Q: The target is an oxidoreductase from Actinomycetes: MAGSPPRTTRYVLVRAGGRWWTRGVTVPTLYEWAGGAAALERLFTAFYASVRDDPELRELFRDMDPDHPRHVAAWLGEVFGGPPLYSRQRGGHAHMIGKHLGKAITERQRRRWVELLQDAADDSGLPADPEFRAAFTGYVEWGSRMAVLLSQPGVRPGPPEPMPTWTWASPPWQPPGGAAAE

The starting minibinder is: SDEEFAEQLAELARRFARRGIAPEDMVRVLRLYLAQFGLADLAEPLIRRAAEILRSSEDRPPGFEEYLEALAR

A model of the two together, with the target as the first chain:
């Protein structure tokens, strides 16, 4: 399906017996590394439970669809290289843009949203390795700023665009728990 | 803008310090974060500016000096 990043095989460093080794390993997508659909659904279930109770965010989300956590998990899963569920079931990028139009999201709300999502990532057991944290944080910071911009009064949707894709930051991925060989 | 990225780095550093992430790992996260946005070449000045922002902040977690030292490096 469109939007899934290709898998690649690379030589990676692996720690065993107190030494560093090299071997061919397919680099996991962020989706696979995070734990797939189940992990992302747990993340957003916990997150939106906290949003519902948050004094700064609850009004913005008062009419939230009960299935919203599942839909956002499908969105992020696709962005991170998982199955194209959001595109096939929800109308893809244009649908996500449409959900933000006219909401007039403030920077204060954006920062609170990011704070609660990062807390939920820790509490739901998403990976804590620096490589995943950087990639996850990068997308969350970028995506939340795009949502703020799209939500401002008078903003019109542009031409349809493909779903965004997100992957590991440069340099190339390394297995967690290893020190850099250099 | 550069100042906006420095403020983002400061916020991230404060958050990771509260989570007890090793200072070395925190610096690695900040560098990888900047690389996501094509700013790897600006990592040293941006991280240094973030350290300045944090040093002037009233919101300092316990043991924060170790993190400031790692950022200044």
């Amino acid at each position: 399906m469109a939007g899934s990043p290709p898998r690649t095989t690379r030589y990676v460093l692996v720690r065993a017996g107190g030494r560093w080794w090299t071997r061919g390993v397919t680099v996991p997508t962020l989706y696979e590394w995070a734990g797939g659909a189940a992990a992302l659904e747990r993340l957003f279930t916990a997150f939106y439970a906290s949003v519902r109770d948050d004094p700064e965010l609850r009004e913005l989300f008062r009419d939230m669809d009960p299935d919203h956590p599942r839909h956002v998990a499908a969105w992020l899963g696709e962005v991170f290289g998982g199955p194209p569920l959001y595109s096939r079931q929800r109308g893809g990028h244009a649908h996500m843009i449409g959900k933000h139009l006219g909401k007039a999201i403030t920077e204060r709300q954006r920062r609170r949203w990011v704070e609660l999502l990062q807390d939920a990532a820790d509490d739901s057991g998403l990976p804590a390795d620096p490589e995943f944290r950087a990639a996850f944080t990068g997308y969350v910071e970028w995506g939340s700023r795009m949502a703020v911009l799209l939500s401002q009064p008078g903003v019109r949707p542009g031409p349809p665009e493909p779903m965004p894709t997100w992957t590991w930051a440069s340099p190339p991925w390394q297995p967690p728990g290893g020190a850099a060989a250099e | 803008s550069d100042e906006e990225f420095a403020e983002q780095l400061a916020e991230l550093a404060r958050r990771f310090a509260r989570r007890g992430i090793a200072p070395e790992d925190m610096v690695r996260v900040l560098r990888l974060y900047l690389a996501q946005f094509g700013l790897a070449d600006l990592a040293e000045p941006l991280i240094r500016r973030a350290a300045e922002i944090l040093r002037s902040s009233e919101d300092r977690p316990p043991g924060f000096e170790e993190y400031l030292e790692a950022l200044a490096r």

A: Every structure and binding effect here is computed rather than measured.

Q: The binder's Q36, on helix 2, rests against target W166 and A169 and hydrogen-bonds to W166 and the T167 backbone. By your best estimate, does Q36I strengthen, weaken or preserve binding?

A: Weakens it greatly, by this estimate. Isoleucine still touches W166 and A169 but cannot make either hydrogen bond, which probably explains the loss. The starting design remains our reference, the best so far.

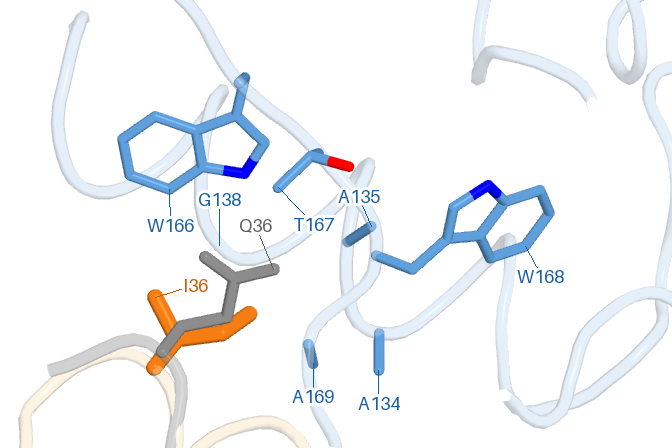
Q36I near target W166, T167 and A169, with the old side chain gray, the new one orange and target residues blue. Here and below, any dashes link polar atoms that lie close in one sampled model; the text counts only contacts that most of the models share.

Q: Y33H+Q36Y changes that glutamine along with Y33, which lies on helix 2 against target T137, G138 and E141. Is this mutant predicted to bind more strongly than the reference?

A: No, far more weakly, and it has no reliable pose. Histidine may cover the target helix less well, and tyrosine may crowd the glutamine's site, but the effects cannot be separated.

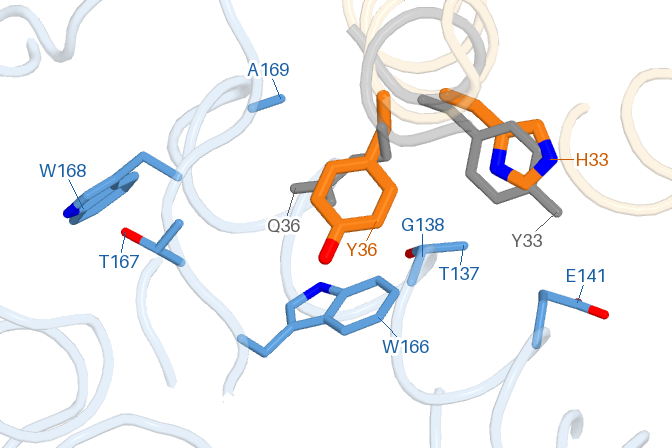
Y33H+Q36Y overlaid on the reference pose, with target T137, G138, E141 and W166.

Q: D25N+Y33F alters the same tyrosine and helix 2's D25, which touches target P130. Summarise the predicted consequence.

A: Sharply reduced binding, with no dependable placement. The tyrosine's hydroxyl or the aspartate's charge may matter, or both.

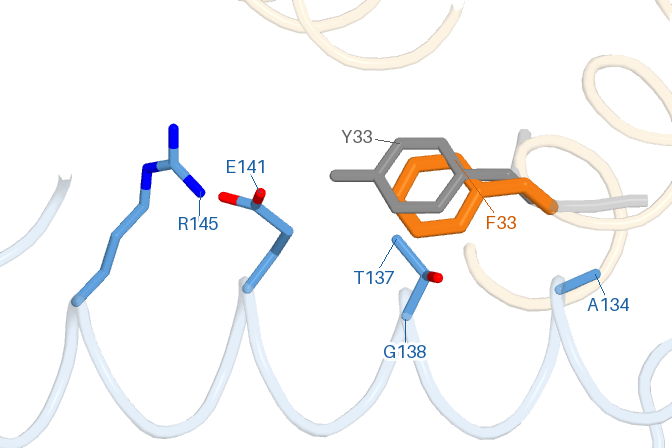
Y33F overlaid on the reference pose, beside target T137, G138 and E141.

Q: In A17S+L32R, helix 1's A17 has no steady target contact, while helix 2's L32 meets target E131, A134 and A169. Do you expect stronger, weaker or preserved binding?

A: Much weaker, by this estimate, and the pose is uncertain. Arginine may suit this largely nonpolar patch poorly despite E131, though A17S could contribute.

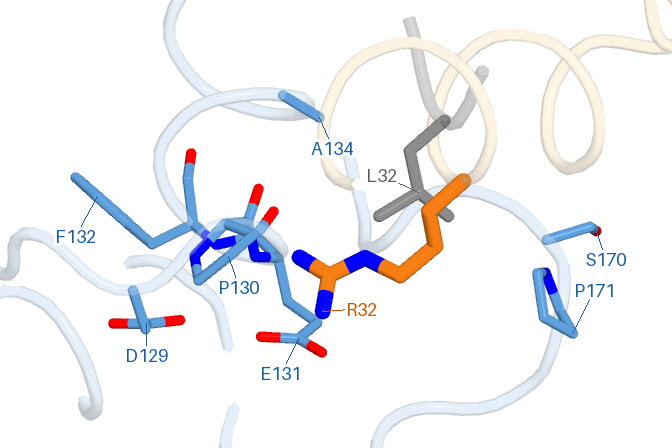
L32R overlaid on the reference pose, near target E131 and A134.

Q: Y33N alone replaces the ring lying on target T137, G138 and E141. Is it a stronger binder in the predictions?

A: No, far weaker, with no settled pose. Glycine at target position 138 leaves the helix backbone exposed, and a broad ring probably covers it better than a short amide.

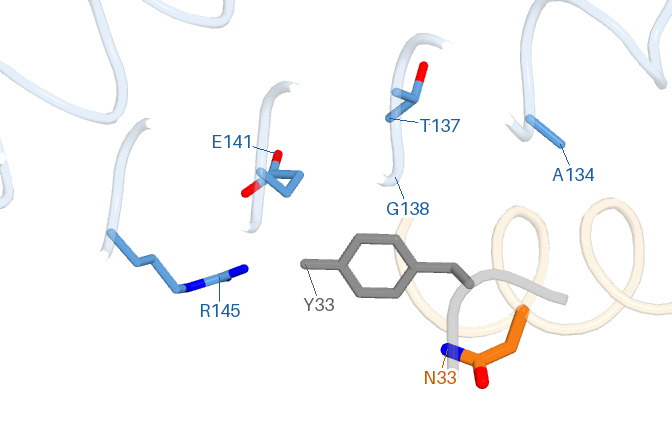
Y33N beside target T137, G138 and E141.

Q: F16H+L32F changes helix 1's F16, which leans on target R133, and the leucine against target E131, A134 and A169. What is the computed consequence?

A: Enhanced binding, so this becomes the reference. H16 touches target P130 and hydrogen-bonds to its backbone, while F32 keeps the leucine's partners. The pose shifts: binder Q8 reaches target E141, L12 meets target A134, and binder R15 forms a salt bridge with target D119. Binder R28 leaves P130, and Q36 loses its hydrogen bond to W166. Either the new hydrogen bond or the larger surface of F32 could drive the gain.

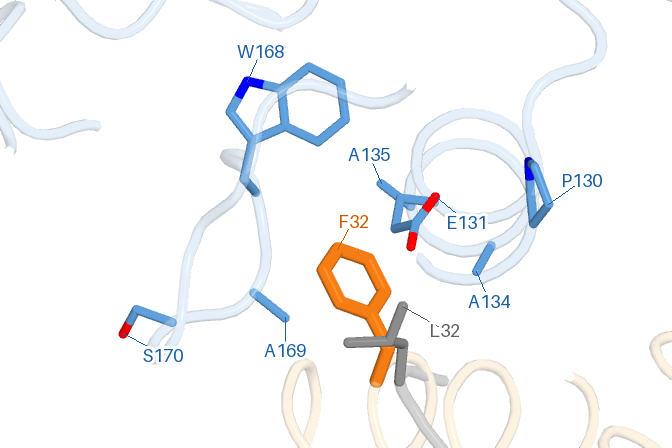
L32F among target E131, A134 and A169.

Q: In E4A+R28K, helix 1's E4 only grazes target R145, and helix 2's R28 forms a salt bridge with target E131. Would you estimate that this strengthens, weakens or preserves binding?

A: Weakens it substantially, by this estimate. A4 makes no steady contact, and K28 touches target P130 without bridging to E131. The binder shifts, bringing Y33 against target E141 but separating H16 from P130 and L12 from target A134. The lost bridge is a plausible cause, though not an isolated one.

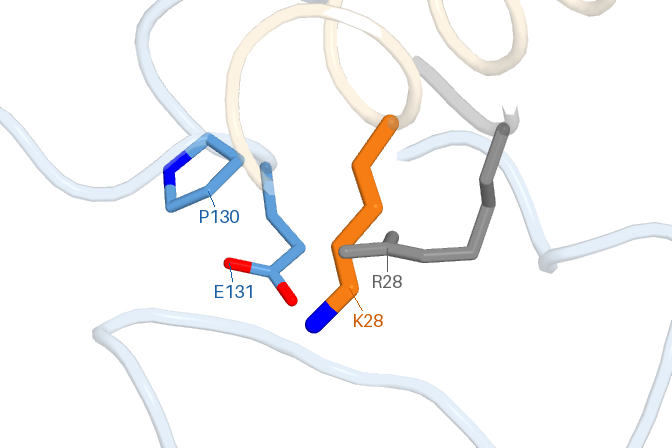
R28K beside target P130 and E131.

Q: V29W+F37L changes two helix 2 residues: V29 touches target P130, and F37 covers target G138 and W166. Is it predicted to be stronger than the reference?

A: No, much weaker, and it cannot be placed with confidence. Tryptophan may be too bulky at 29, while leucine may leave the phenylalanine's space underfilled.

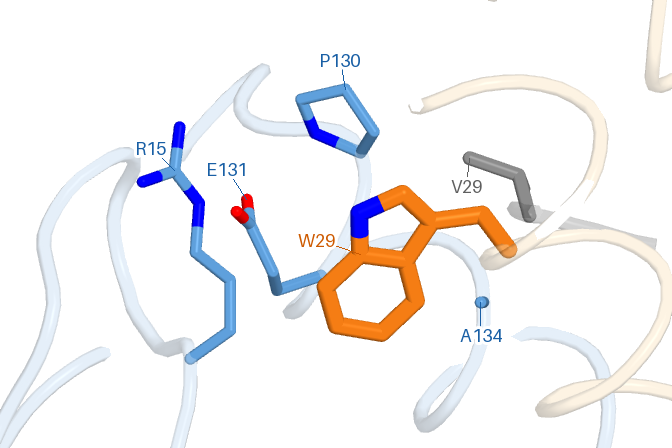
V29W near target P130, E131 and A134.

Q: V29T gives that valine beside target P130 a hydroxyl in place of a methyl. Summarise the modelled effect.

A: Enhanced binding, and the reference now includes V29T. T29 sits against target A134. Binder R19 adds packing with target D122, and binder R15 hydrogen-bonds to the target's Q118 backbone, though it nears the like-charged R133. The contacts of Q8 with target E141 and L12 with A134 disappear, as does H16's hydrogen bond. Keeping valine's size probably helps threonine fit, but these mixed changes don't clearly explain the gain.

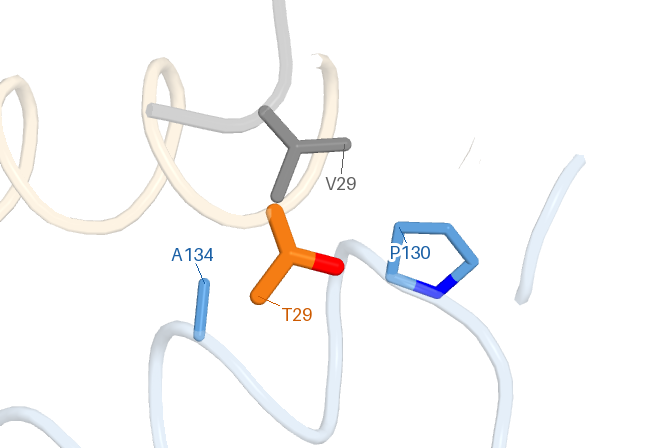
V29T beside target P130 and A134.

Q: In Q8D+R28Y, helix 1's Q8 rests on target R145, while R28 touches target P130 and pairs with E131. Is binding estimated to strengthen, weaken or hold?

A: To weaken greatly, with no trustworthy pose. Tyrosine cannot keep the salt bridge, and aspartate may be repelled by target E141. Either could be responsible.

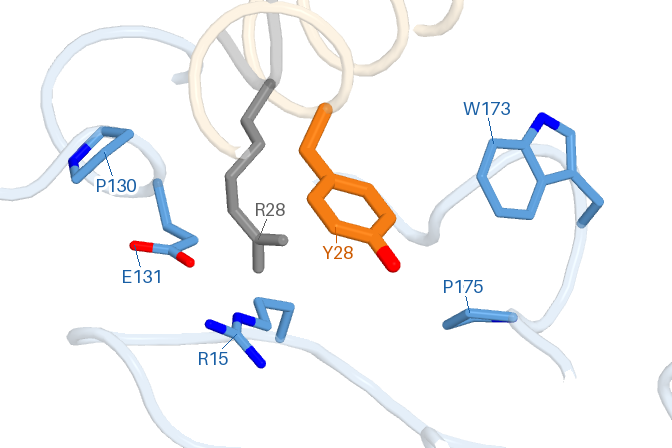
R28Y near target P130 and E131.

Q: R19I replaces a helix 1 arginine that lies against target D122 and forms a salt bridge with it. Do you expect a stronger binder?

A: No, a far weaker one is predicted, and its placement is unclear. Isoleucine probably lacks both the reach and the charge that this aspartate favors.

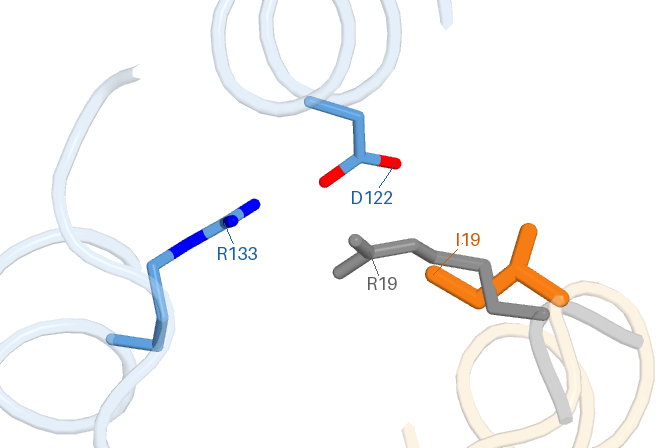
R19I overlaid on the reference pose, with target D122 and R133.

Q: In the current reference, Q36 touches target A135, W166 and A169 and hydrogen-bonds to both W166 and the T167 backbone. What is the predicted consequence of Q36M?

A: Greatly reduced binding, without a reliable pose. Methionine is similar in size but has no amide, suggesting, as isoleucine does, that filling the space is not enough.

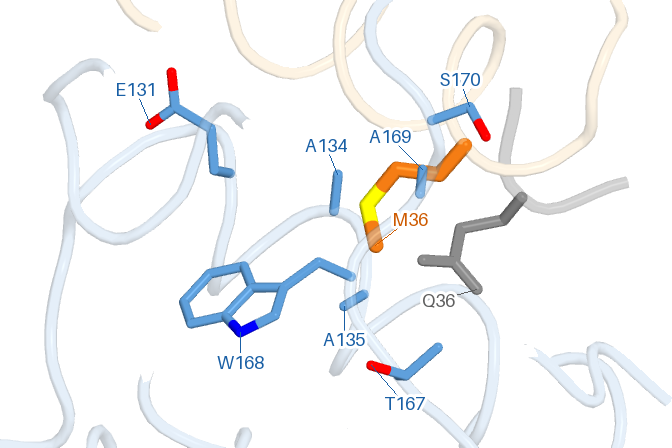
Q36M overlaid on the reference pose, near target A135, T167 and A169.

Q: Q8E puts a charge on the residue touching target R145. By your estimate, does that strengthen, weaken or preserve binding?

A: Weakens it markedly, by this estimate. E8 keeps the contact and even gains a salt bridge with R145, but it sits close to target E141. Repulsion between the acids may outweigh the bridge, which would also fit the mutant containing Q8D.

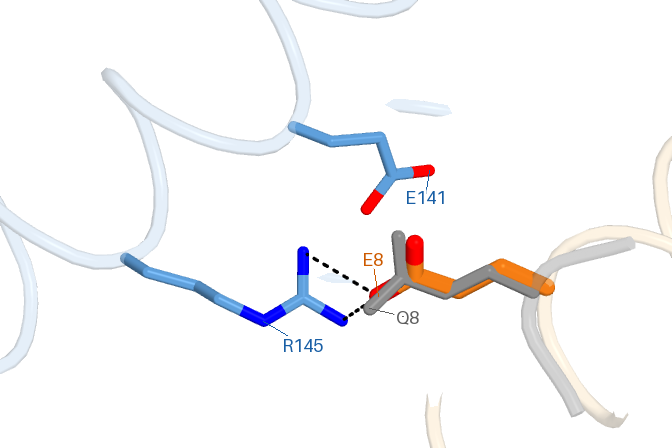
Q8E beside target E141 and R145.

Q: T29Y+Q36W replaces the threonine on target A134 and the glutamine bonded to target W166 and T167. Is it modelled as stronger than the reference?

A: No, far weaker, and no clear pose emerges. Either ring might crowd the interface, and the glutamine's amide is again missing.

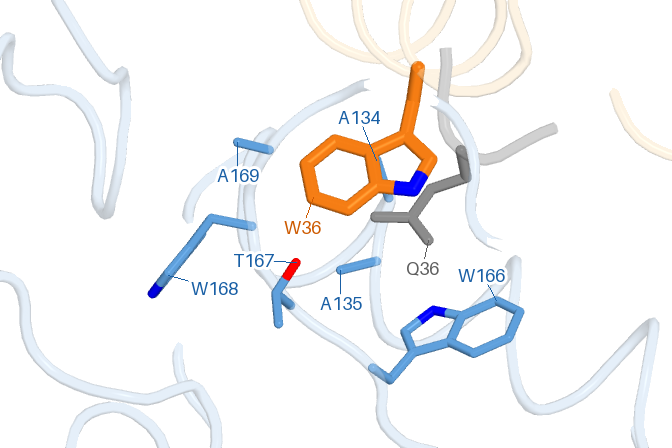
Q36W among target A135, W166, T167 and A169.

Q: Y33R+A35S changes the tyrosine over target T137, G138 and E141, plus helix 2's A35, which just brushes target A169 and S170. Summarise the expected effect.

A: Much reduced binding, with the pose unresolved. Losing the tyrosine is the likelier cause, given Y33N, although the serine may play a part.

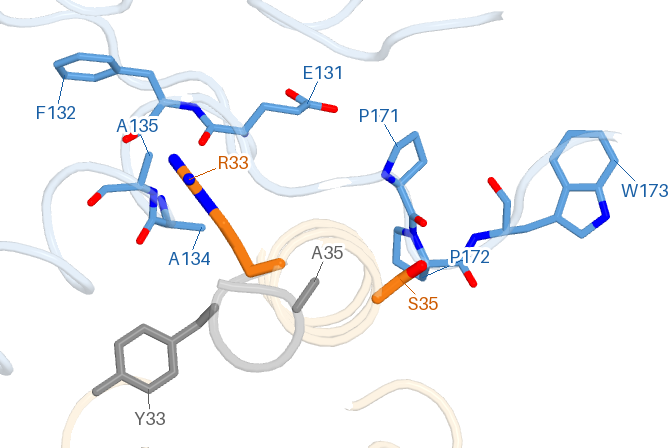
Y33R+A35S overlaid on the reference pose, near target E131, A134 and A135.

Q: In I21V+F32W, the binder's loop residue I21 has no steady target contact, and F32 now lies against target E131, P171 and P172. Do you estimate stronger, weaker or preserved binding?

A: Stronger, by this estimate, making this the reference. V21 touches target P130, and W32 spreads across target E131, A169, S170 and P171. Binder E7 gains a salt bridge with target R111, while Q8 and L12 regain target E141 and A134. Binder R15 loses its hydrogen bond to target Q118 but moves away from R133, and R19 loses its packing with target D122. The broader ring may cover the patch better, though the loop change could share the credit.

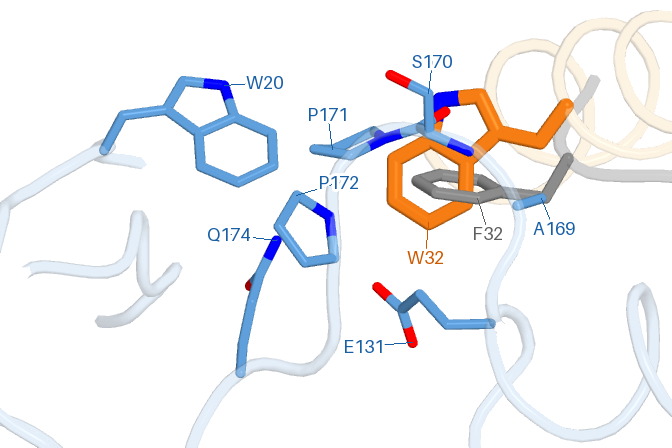
F32W among target E131, A169, S170 and P171.

Q: Which design is best overall?

A: The one carrying F16H+I21V+V29T+L32W relative to the start. It is predicted to bind far better than the starting design, with a confidently modelled interface: SDEEFAEQLAELARRHARRGVAPEDMVRTLRWYLAQFGLADLAEPLIRRAAEILRSSEDRPPGFEEYLEALAR

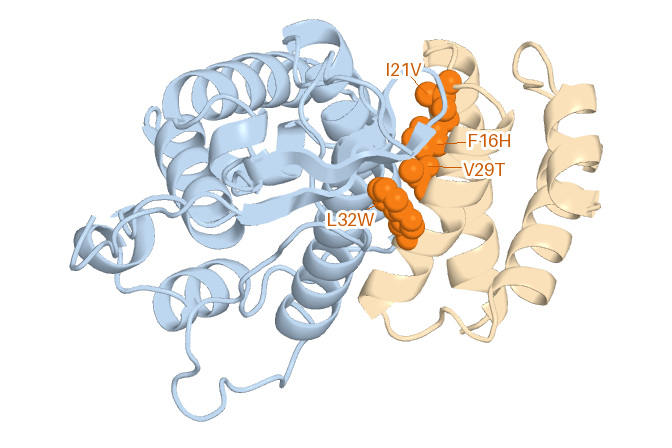
The final complex, with the target pale blue, the binder pale orange and side chains that differ from the start as orange spheres.

Q: What does this target want from a binder?

A: The predictions favor an aromatic face on helix 2: a large ring at 32 between target E131 and the A169 to P171 loop, tyrosine at 33 over target T137 and G138, and probably phenylalanine at 37 against target W142 and W166. They also favor glutamine at 36 for hydrogen bonding and a compact threonine at 29. Binder H16 and V21 both meet target P130, although neither benefit is isolated.

Around that core, they favor complementary charges, with binder R19 and R15 facing target D122, R15 also reaching target D119, R28 facing target E131, and E7 facing target R111. Of these, only R19 is mutated alone.

They disfavor nonpolar replacements at 19 or 36, an acid at 8 beside target E141, and giving up Y33. Less certainly, because the mutations come in pairs, they also disfavor bulky rings at 29, arginine at 32 and replacing R28.